# Designing a minibinder for a CPXCG motif-containing cysteine-rich protein from Acidobacteriota

Target sequence: MPHPWFVILCPACGEFWGERGRVPAEGFRSETLVTPCLRCEKDISIEFAYDPSGKLAIESVIDYETMEEGDWSPLLDDRVHWREVN

Starting binder: SKRFRVTAEVLDTGETLTFVIERYDDGTLELDSFLGSEDLLRSPREISVEKSGLAVVQIKNNVFIFIEDDNGEVNVFQMPLDEFLRLINQ

Predicted complex (target, then binder):
Amino acid sequence: MPHPWFVILCPACGEFWGERGRVPAEGFRSETLVTPCLRCEKDISIEFAYDPSGKLAIESVIDYETMEEGDWSPLLDDRVHWREVN
Amino acid sequence: SKRFRVTAEVLDTGETLTFVIERYDDGTLELDSFLGSEDLLRSPREISVEKSGLAVVQIKNNVFIFIEDDNGEVNVFQMPLDEFLRLINQ
């Protein structure tokens, strides 16, 4: 499945992991995912949205309980490749 | 849909990888997230297959195969990339 990937930095424990991008549903500006950090299991809220150029990006990474902000970066295309084998 | 947390140790390095696999109602498996060293984060690929209950992920020179068993649990198997390529070229 060809979606961009992101590196997420957990605001609670500082661990980072790769997360598949989520595309907003038709008619919606953004898509919010609440998922536990892969290390400390704190719930992290990640908001995905298209930027002005039409590229999927992250608007926020937030500790769901404390509202502490985390960080993120895009995972470059050459770092994550979806290979379709038909 | 249901999410599965699956852990594997890389055969040649002993590094621990954690995967989160989502299974949809139609039986499709999809990699949602993974945790490993920064070097491993730079190289993952997903190899699409047309079969339900199976997901294949290449990370560097290793292939991880996720399979749903008869009990509805997701298991992981691992092999070197060159072995995987030999098997699919038969």
């Amino acid at each position: 499945m060809p979606h961009p990937w992101f590196v997420i930095l957990c605001p609670a424990c500082g661990e980072f992991w790769g997360e598949r991008g989520r595309v907003p549903a038709e008619g919606f500006r953004s898509e919010t995912l609440v998922t536990p950090c892969l290390r400390c299991e704190k719930d992290i809220s990640i908001e995905f949205a298209y930027d002005p150029s039409g590229k999927l990006a992250i608007e926020s990474v937030i500790d769901y309980e404390t509202m502490e902000e985390g960080d993120w970066s895009p995972l470059l295309d050459d770092r994550v490749h979806w290979r379709e084998v038909n | 849909s249901k999410r599965f947390r699956v852990t594997a140790e890389v055969l040649d390095t002993g590094e621990t990888l954690t995967f989160v696999i989502e299974r949809y109602d139609d039986g499709t498996l999809e990699l949602d997230s993974f945790l490993g060293s920064e070097d491993l984060l730079r190289s993952p690929r997903e190899i699409s297959v047309e079969k339900s209950g199976l997901a294949v992920v290449q990370i560097k020179n290793n292939v991880f195969i996720f399979i749903e068993d008869d009990n509805g649990e997701v298991n992981v198997f691992q092999m070197p990339l060159d072995e995987f390529l030999r098997l699919i070229n038969q």

All structures and outcomes here are computed rather than measured, with each sequence change judged from a modelled interface.

## Aspartate 32 to leucine, glutamate 38 to serine

How does the starting binder respond to losing two acids?

It is predicted to bind far worse, with no reliable pose. Originally, binder Asp32 forms salt bridges with target Arg20 and Arg22, while binder Glu38 rests against target Phe16. Leucine cannot pair with those charges, and serine offers less packing surface, so either could contribute.

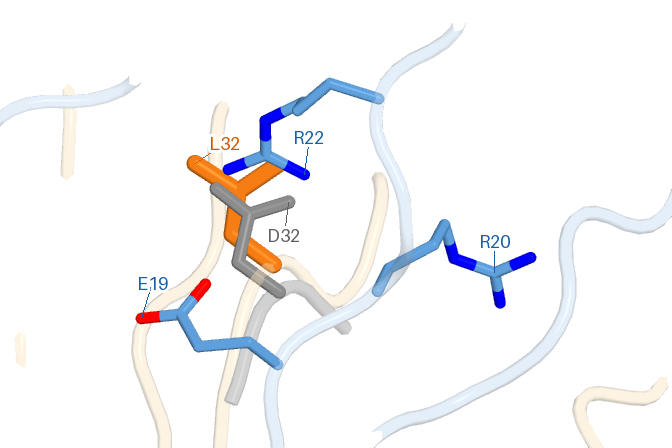
Aspartate 32 to leucine near target Glu19, Arg20 and Arg22, with the old side chain gray, the new orange and target residues blue. Dashes in these pictures mark polar contacts in a single prediction; a bond that most other predictions lack is treated as absent in the text.

## Aspartate 32 to asparagine, isoleucine 47 to arginine, serine 48 to glutamate

What follows from these replacements in the third and fourth strands?

Predicted affinity is much lower, and the pose is uncertain. Asparagine resembles Asp32 in shape but lacks the charge for its salt bridges. Binder Ile47 and Ser48 have little target contact beforehand, though their new charges may also matter.

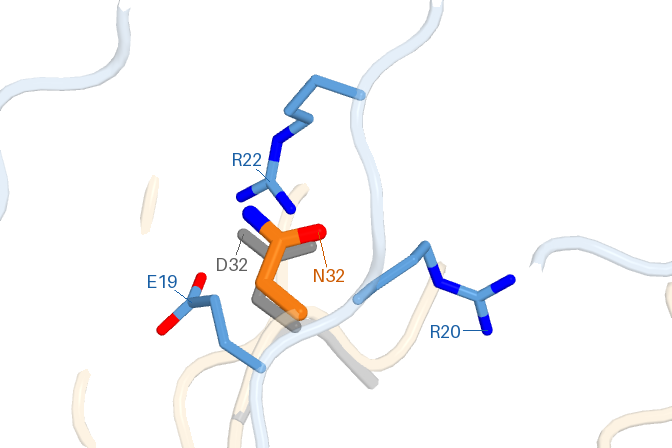
Aspartate 32 to asparagine near target Glu19, Arg20 and Arg22.

## Leucine 41 to asparagine, arginine 42 to tyrosine, glutamate 50 to isoleucine

How does editing the first helix and fourth strand turn out?

The design is predicted to bind more weakly. The pose shifts: binder Ile50 reaches target Trp82, but polar Asn41 loses leucine's packing against target Phe16 and Trp17, and binder Glu30 loses its salt bridge to target Arg20. These losses may outweigh the gains.

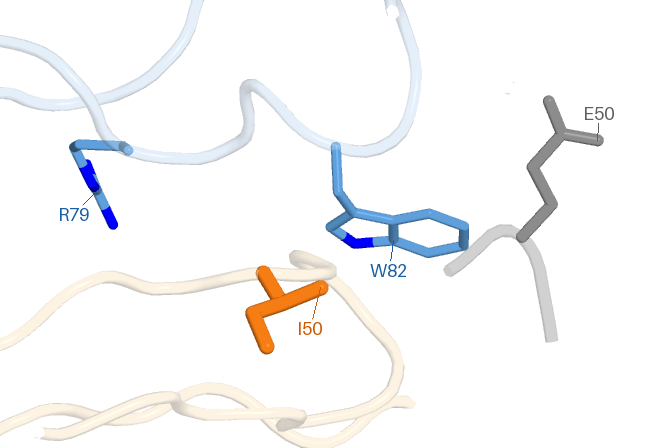
Glutamate 50 to isoleucine with target Arg79 and Trp82.

## Phenylalanine 34 to valine, arginine 45 to leucine

What do two aliphatic replacements in the strands do?

They are expected to enhance affinity, and this design becomes the baseline. Binder Val34 gives up phenylalanine's packing on target Trp5 and Gly18 but keeps the backbone hydrogen bond to Gly18. Binder Leu45 adds packing against target Arg79. That contact, or valine's preference for strands, could be responsible.

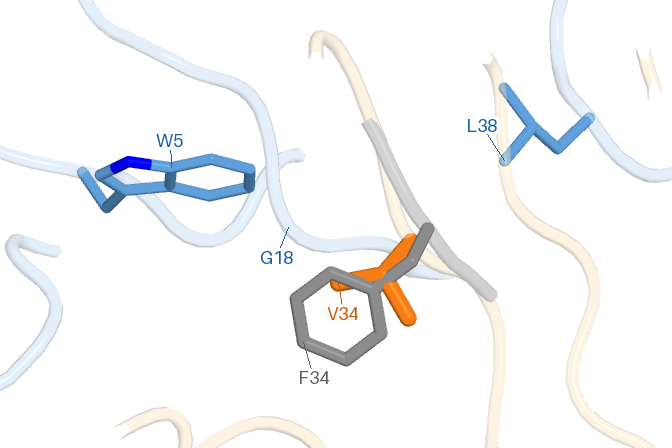
Phenylalanine 34 to valine with target Trp5, Gly18 and Leu38.

## Leucine 31 to lysine, glycine 36 to asparagine

How do these strand and loop replacements compare with the baseline?

They are predicted to weaken binding greatly, leaving no dependable pose. Binder Leu31 normally packs against target Trp5 and hydrogen-bonds through its backbone to target Arg20. Lysine probably suits that nonpolar contact poorly, although losing the flexible Gly36 could matter too.

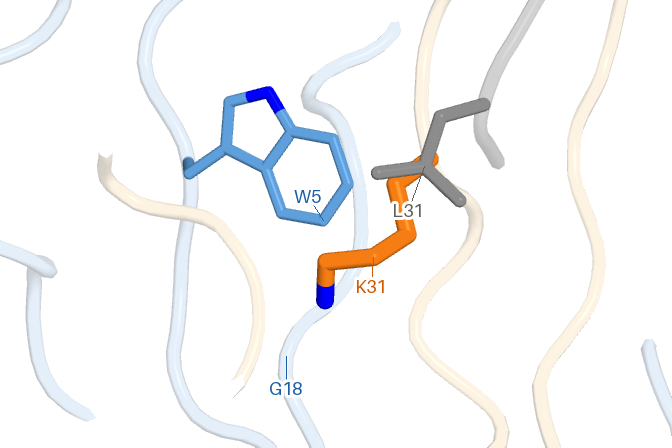
Leucine 31 to lysine near target Trp5 and Gly18.

## Leucine 31 to tyrosine, arginine 42 to glutamate, leucine 85 to phenylalanine

What happens with two added rings and a reversed charge?

Predicted affinity is far lower, and no convincing complex forms. Tyrosine may be too bulky for Leu31's place against target Trp5. The design also alters binder Arg42, whose backbone bonds to target Arg79, and Leu85, which only grazes the target.

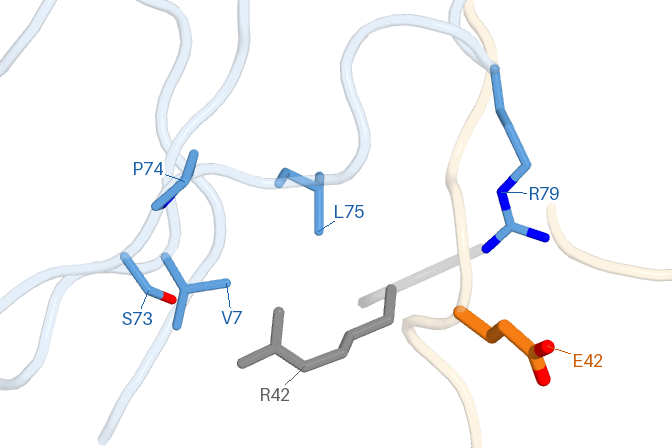
Arginine 42 to glutamate near target Val7, Ser73, Pro74 and Arg79.

## Arginine 3 to glycine, leucine 31 to glutamine, serine 33 to alanine

How do three strand replacements fare together?

The design is predicted to bind much worse and has no trustworthy pose. Removing binder Arg3 should ease repulsion from target Arg22, but Ala33 lacks the hydroxyl for serine's hydrogen bond to target Glu19, and Gln31 replaces a hydrophobic contact with a polar group.

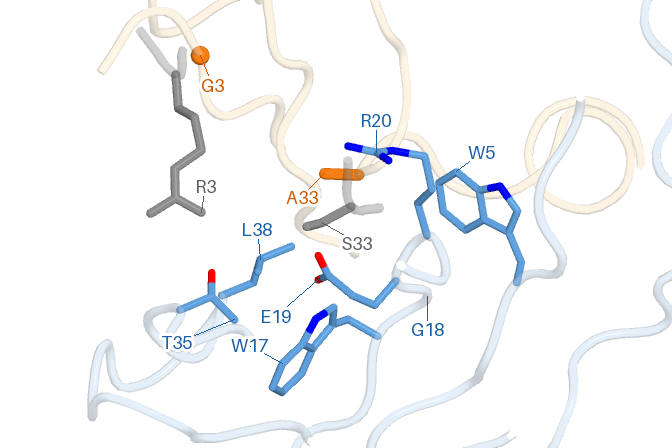
Serine 33 to alanine and arginine 3 to glycine, with target residues including Glu19, Thr35 and Leu38.

## Arginine 3 to phenylalanine, valine 20 to alanine, glutamate 50 to arginine

Which way do these replacements move the prediction?

They are expected to reduce affinity. Binder Ala20 only brushes target Leu38, where valine packs, and binder Arg50 keeps contact with target Glu84 but loses Val85. Phe3 removes the charge near target Arg22 without making a lasting contact. Thinner packing is a plausible cause.

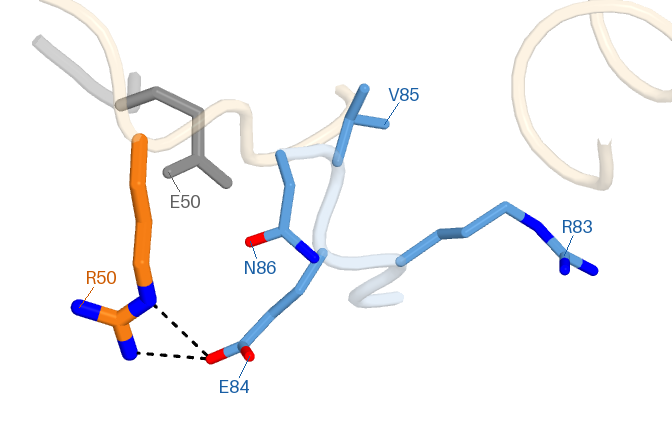
Glutamate 50 to arginine beside target Arg83 through Asn86.

## Glutamate 30 to aspartate, valine 34 to serine, arginine 42 to serine

What comes of three smaller side chains?

The binder is predicted to bind worse, in a different pose. Its Glu30 salt bridge to target Arg20 disappears, as do the backbone bonds from positions 34 and 42 to target Gly18 and Arg79. Aspartate's shorter reach or serine's weaker strand preference may contribute.

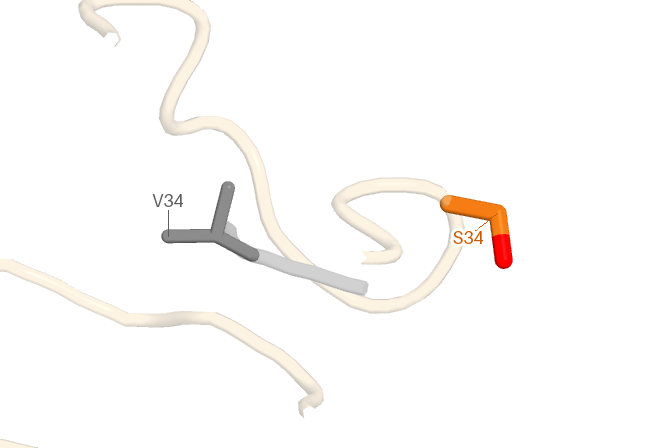
Valine 34 to serine in close-up.

## Glutamate 38 to leucine, isoleucine 47 to leucine

What is the effect of introducing two leucines?

The design is predicted to bind far more weakly, with its placement unresolved. In the baseline, binder Ile47 packs against target Trp5 and Trp82 and pairs its backbone with His81, while binder Glu38 meets target Phe16. Leucine is hydrophobic enough for either site, so shape or lost charge may matter.

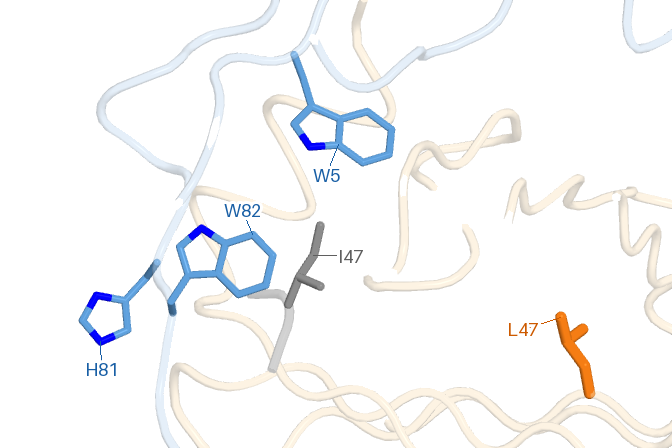
Isoleucine 47 to leucine near target Trp5, His81 and Trp82.

## Valine 10 to isoleucine, proline 44 to isoleucine, glutamate 46 to alanine

How does the binder take these three nonpolar replacements?

Predicted affinity is higher, making this the new baseline. The edited sites do not explain it: Ile10 has no lasting target contact, and positions 44 and 46 lose packing on target Leu75, His81 and Trp82. Gains elsewhere may help, as binder Val34 reaches target Trp5 and binder Arg42 hydrogen-bonds to target Pro74's backbone.

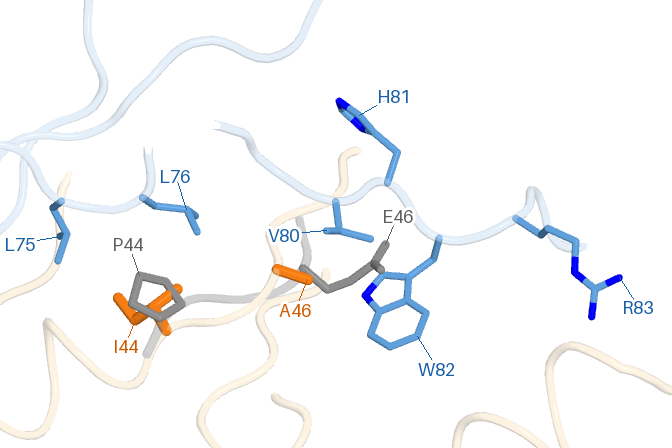
Glutamate 46 to alanine and proline 44 to isoleucine near target Leu75, Leu76, Val80, His81 and Trp82.

## Leucine 31 to asparagine, valine 34 to leucine, leucine 85 to glycine

What results from editing the third strand and second helix?

These replacements are predicted to weaken binding sharply, and the pose becomes unreliable. Binder Leu31 and Val34 both pack against target Trp5 in the baseline, so that patch is probably disturbed. Glycine may also destabilize the helix.

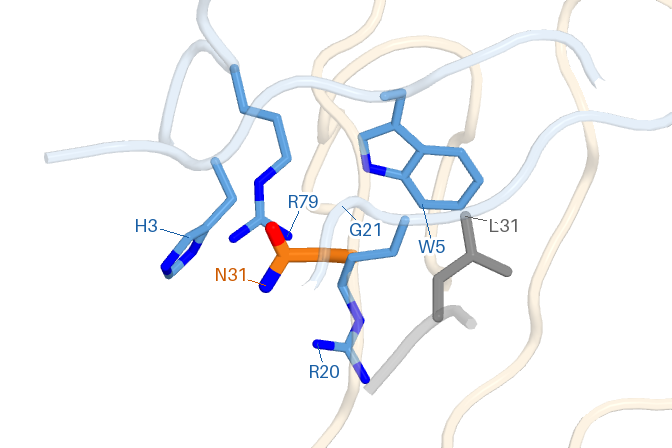
Leucine 31 to asparagine near target His3, Trp5 and Arg20.

## Aspartate 32 to alanine, isoleucine 88 to valine

What does trimming these two side chains do?

It is expected to reduce affinity. Binder Ala32 keeps the backbone bond to target Arg20 but loses the salt bridges to Arg20 and Arg22, although binder Glu22 picks up the latter. Position 88 has no steady target contact either way, so the missing acid is the likelier cause.

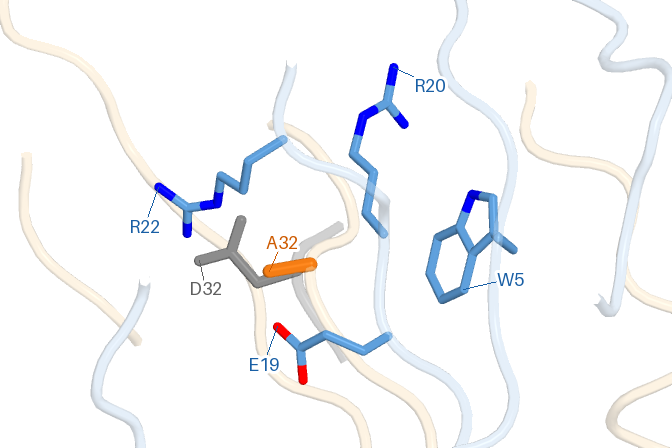
Aspartate 32 to alanine with target Trp5, Glu19, Arg20 and Arg22.

## Leucine 11 to arginine, lysine 51 to glutamate, valine 56 to isoleucine

How do two loop replacements and one in the fifth strand perform?

The design is predicted to bind more tightly and is carried forward as the baseline. Binder Ile56, one carbon larger than valine, now packs against target Trp82. This hydrophobic contact is the likeliest contributor, though Arg11 and Glu51, which make no lasting target contact, could act indirectly.

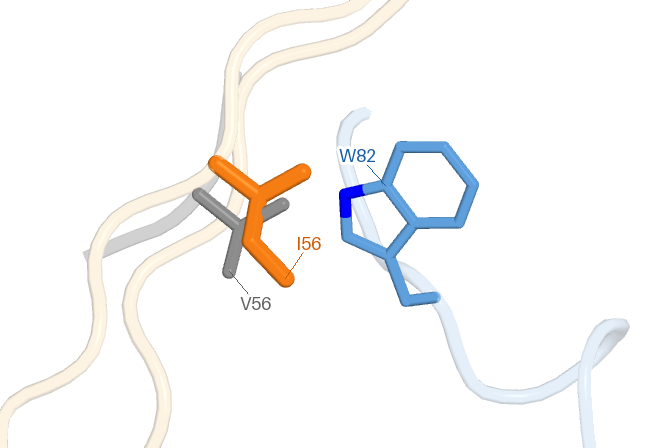
Valine 56 to isoleucine with target Trp82.

## Aspartate 32 to serine, alanine 46 to serine, asparagine 89 to phenylalanine

Where do two serines and a phenylalanine leave the design?

Its predicted affinity is much lower. Binder Ser32 cannot keep the salt bridge to target Arg20, and Phe89 finds no steady partner. As the pose shifts, binder positions 46, 56 and 84 all lose their packing on target Trp82, apparently weakening a second part of the interface.

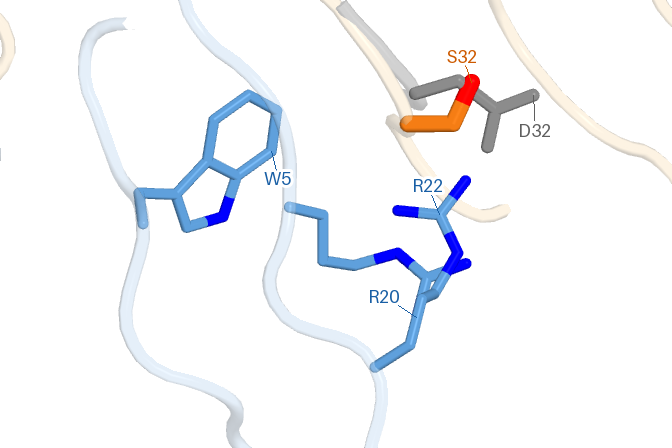
Aspartate 32 to serine with target Trp5, Arg20 and Arg22.

## Aspartate 32 to glutamate, glutamate 38 to aspartate, isoleucine 88 to valine

What happens when lengths change but charges stay?

The design is predicted to bind worse. Binder Glu32 bridges to target Arg22 as well as Arg20, Asp38 still meets target Phe16, and Val88 reaches target Trp82. However, binder Leu31 and Ser33 lose their hydrogen bonds to target Arg20 and Glu19, suggesting a poorer strand fit.

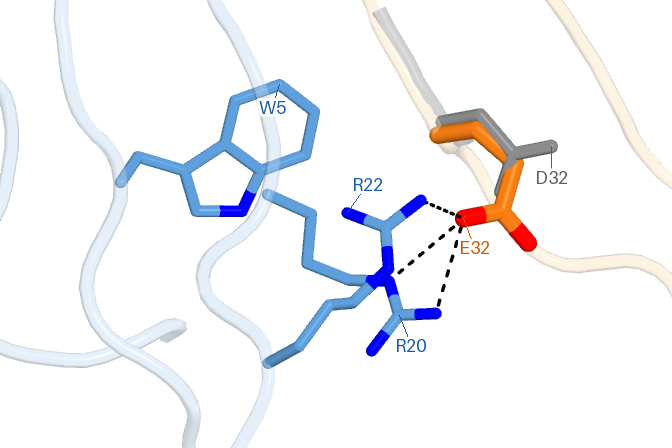
Aspartate 32 to glutamate with target Trp5, Arg20 and Arg22.

## Aspartate 32 to glutamate, valine 34 to isoleucine

What does one extra carbon at each site do?

The pair is predicted to weaken binding. Binder Glu32 again adds a salt bridge to target Arg22, and Ile34 preserves valine's contacts with target Trp5 and Gly18. The contacts do not account for this result.

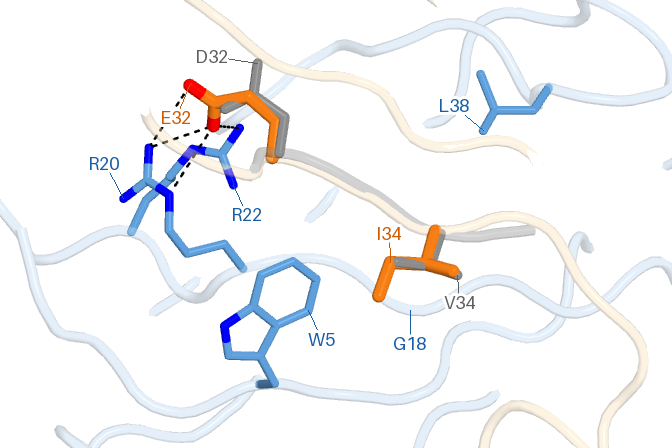
Aspartate 32 to glutamate and valine 34 to isoleucine with target Trp5, Gly18, Arg20, Arg22 and Leu38.

## The resulting binder

The best design is the baseline that introduces Arg11, Glu51 and Ile56, and it also carries Ile10, Val34, Ile44, Leu45 and Ala46. It is predicted to bind far better than the starting binder, with a confidently modelled interface.

Its sequence is: SKRFRVTAEIRDTGETLTFVIERYDDGTLELDSVLGSEDLLRSILAISVEESGLAIVQIKNNVFIFIEDDNGEVNVFQMPLDEFLRLINQ

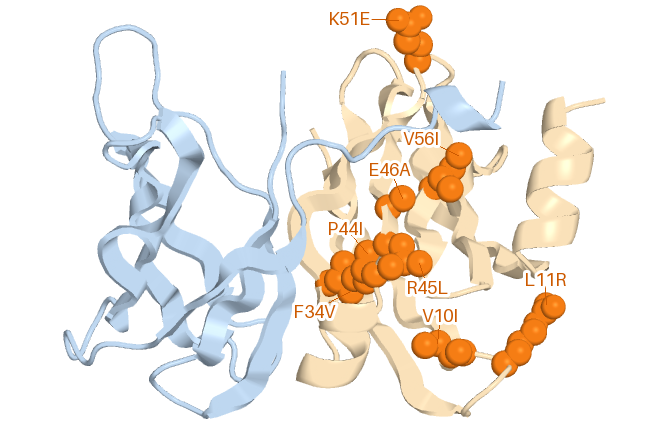
The final complex, with the target pale blue, the binder pale orange and changed side chains as orange spheres.

## What this target wants

The predictions favor a binder strand that pairs its backbone with target Gly18 and Arg20. Along it, they favor the acids Glu30 and Asp32 facing target Arg20, the aliphatic Leu31 and Val34 against target Trp5, and Ser33's hydroxyl beside target Glu19.

They also favor nonpolar packing around that strand: binder Val20 and Leu35 on target Leu38, Leu41 on target Phe16 and Trp17, Ile47 on target Trp5 and Leu76, and Ala46, Ile56 and Phe84 around target Trp82. Binder Glu38 rests on target Phe16, and Arg42 hydrogen-bonds to target Ser73 and Pro74.

The predictions argue against polar or bulky residues at binder position 31, removing or lengthening the acid at 32, and disturbing the packing around target Trp82. Because every design combines replacements, each of these preferences remains an inference.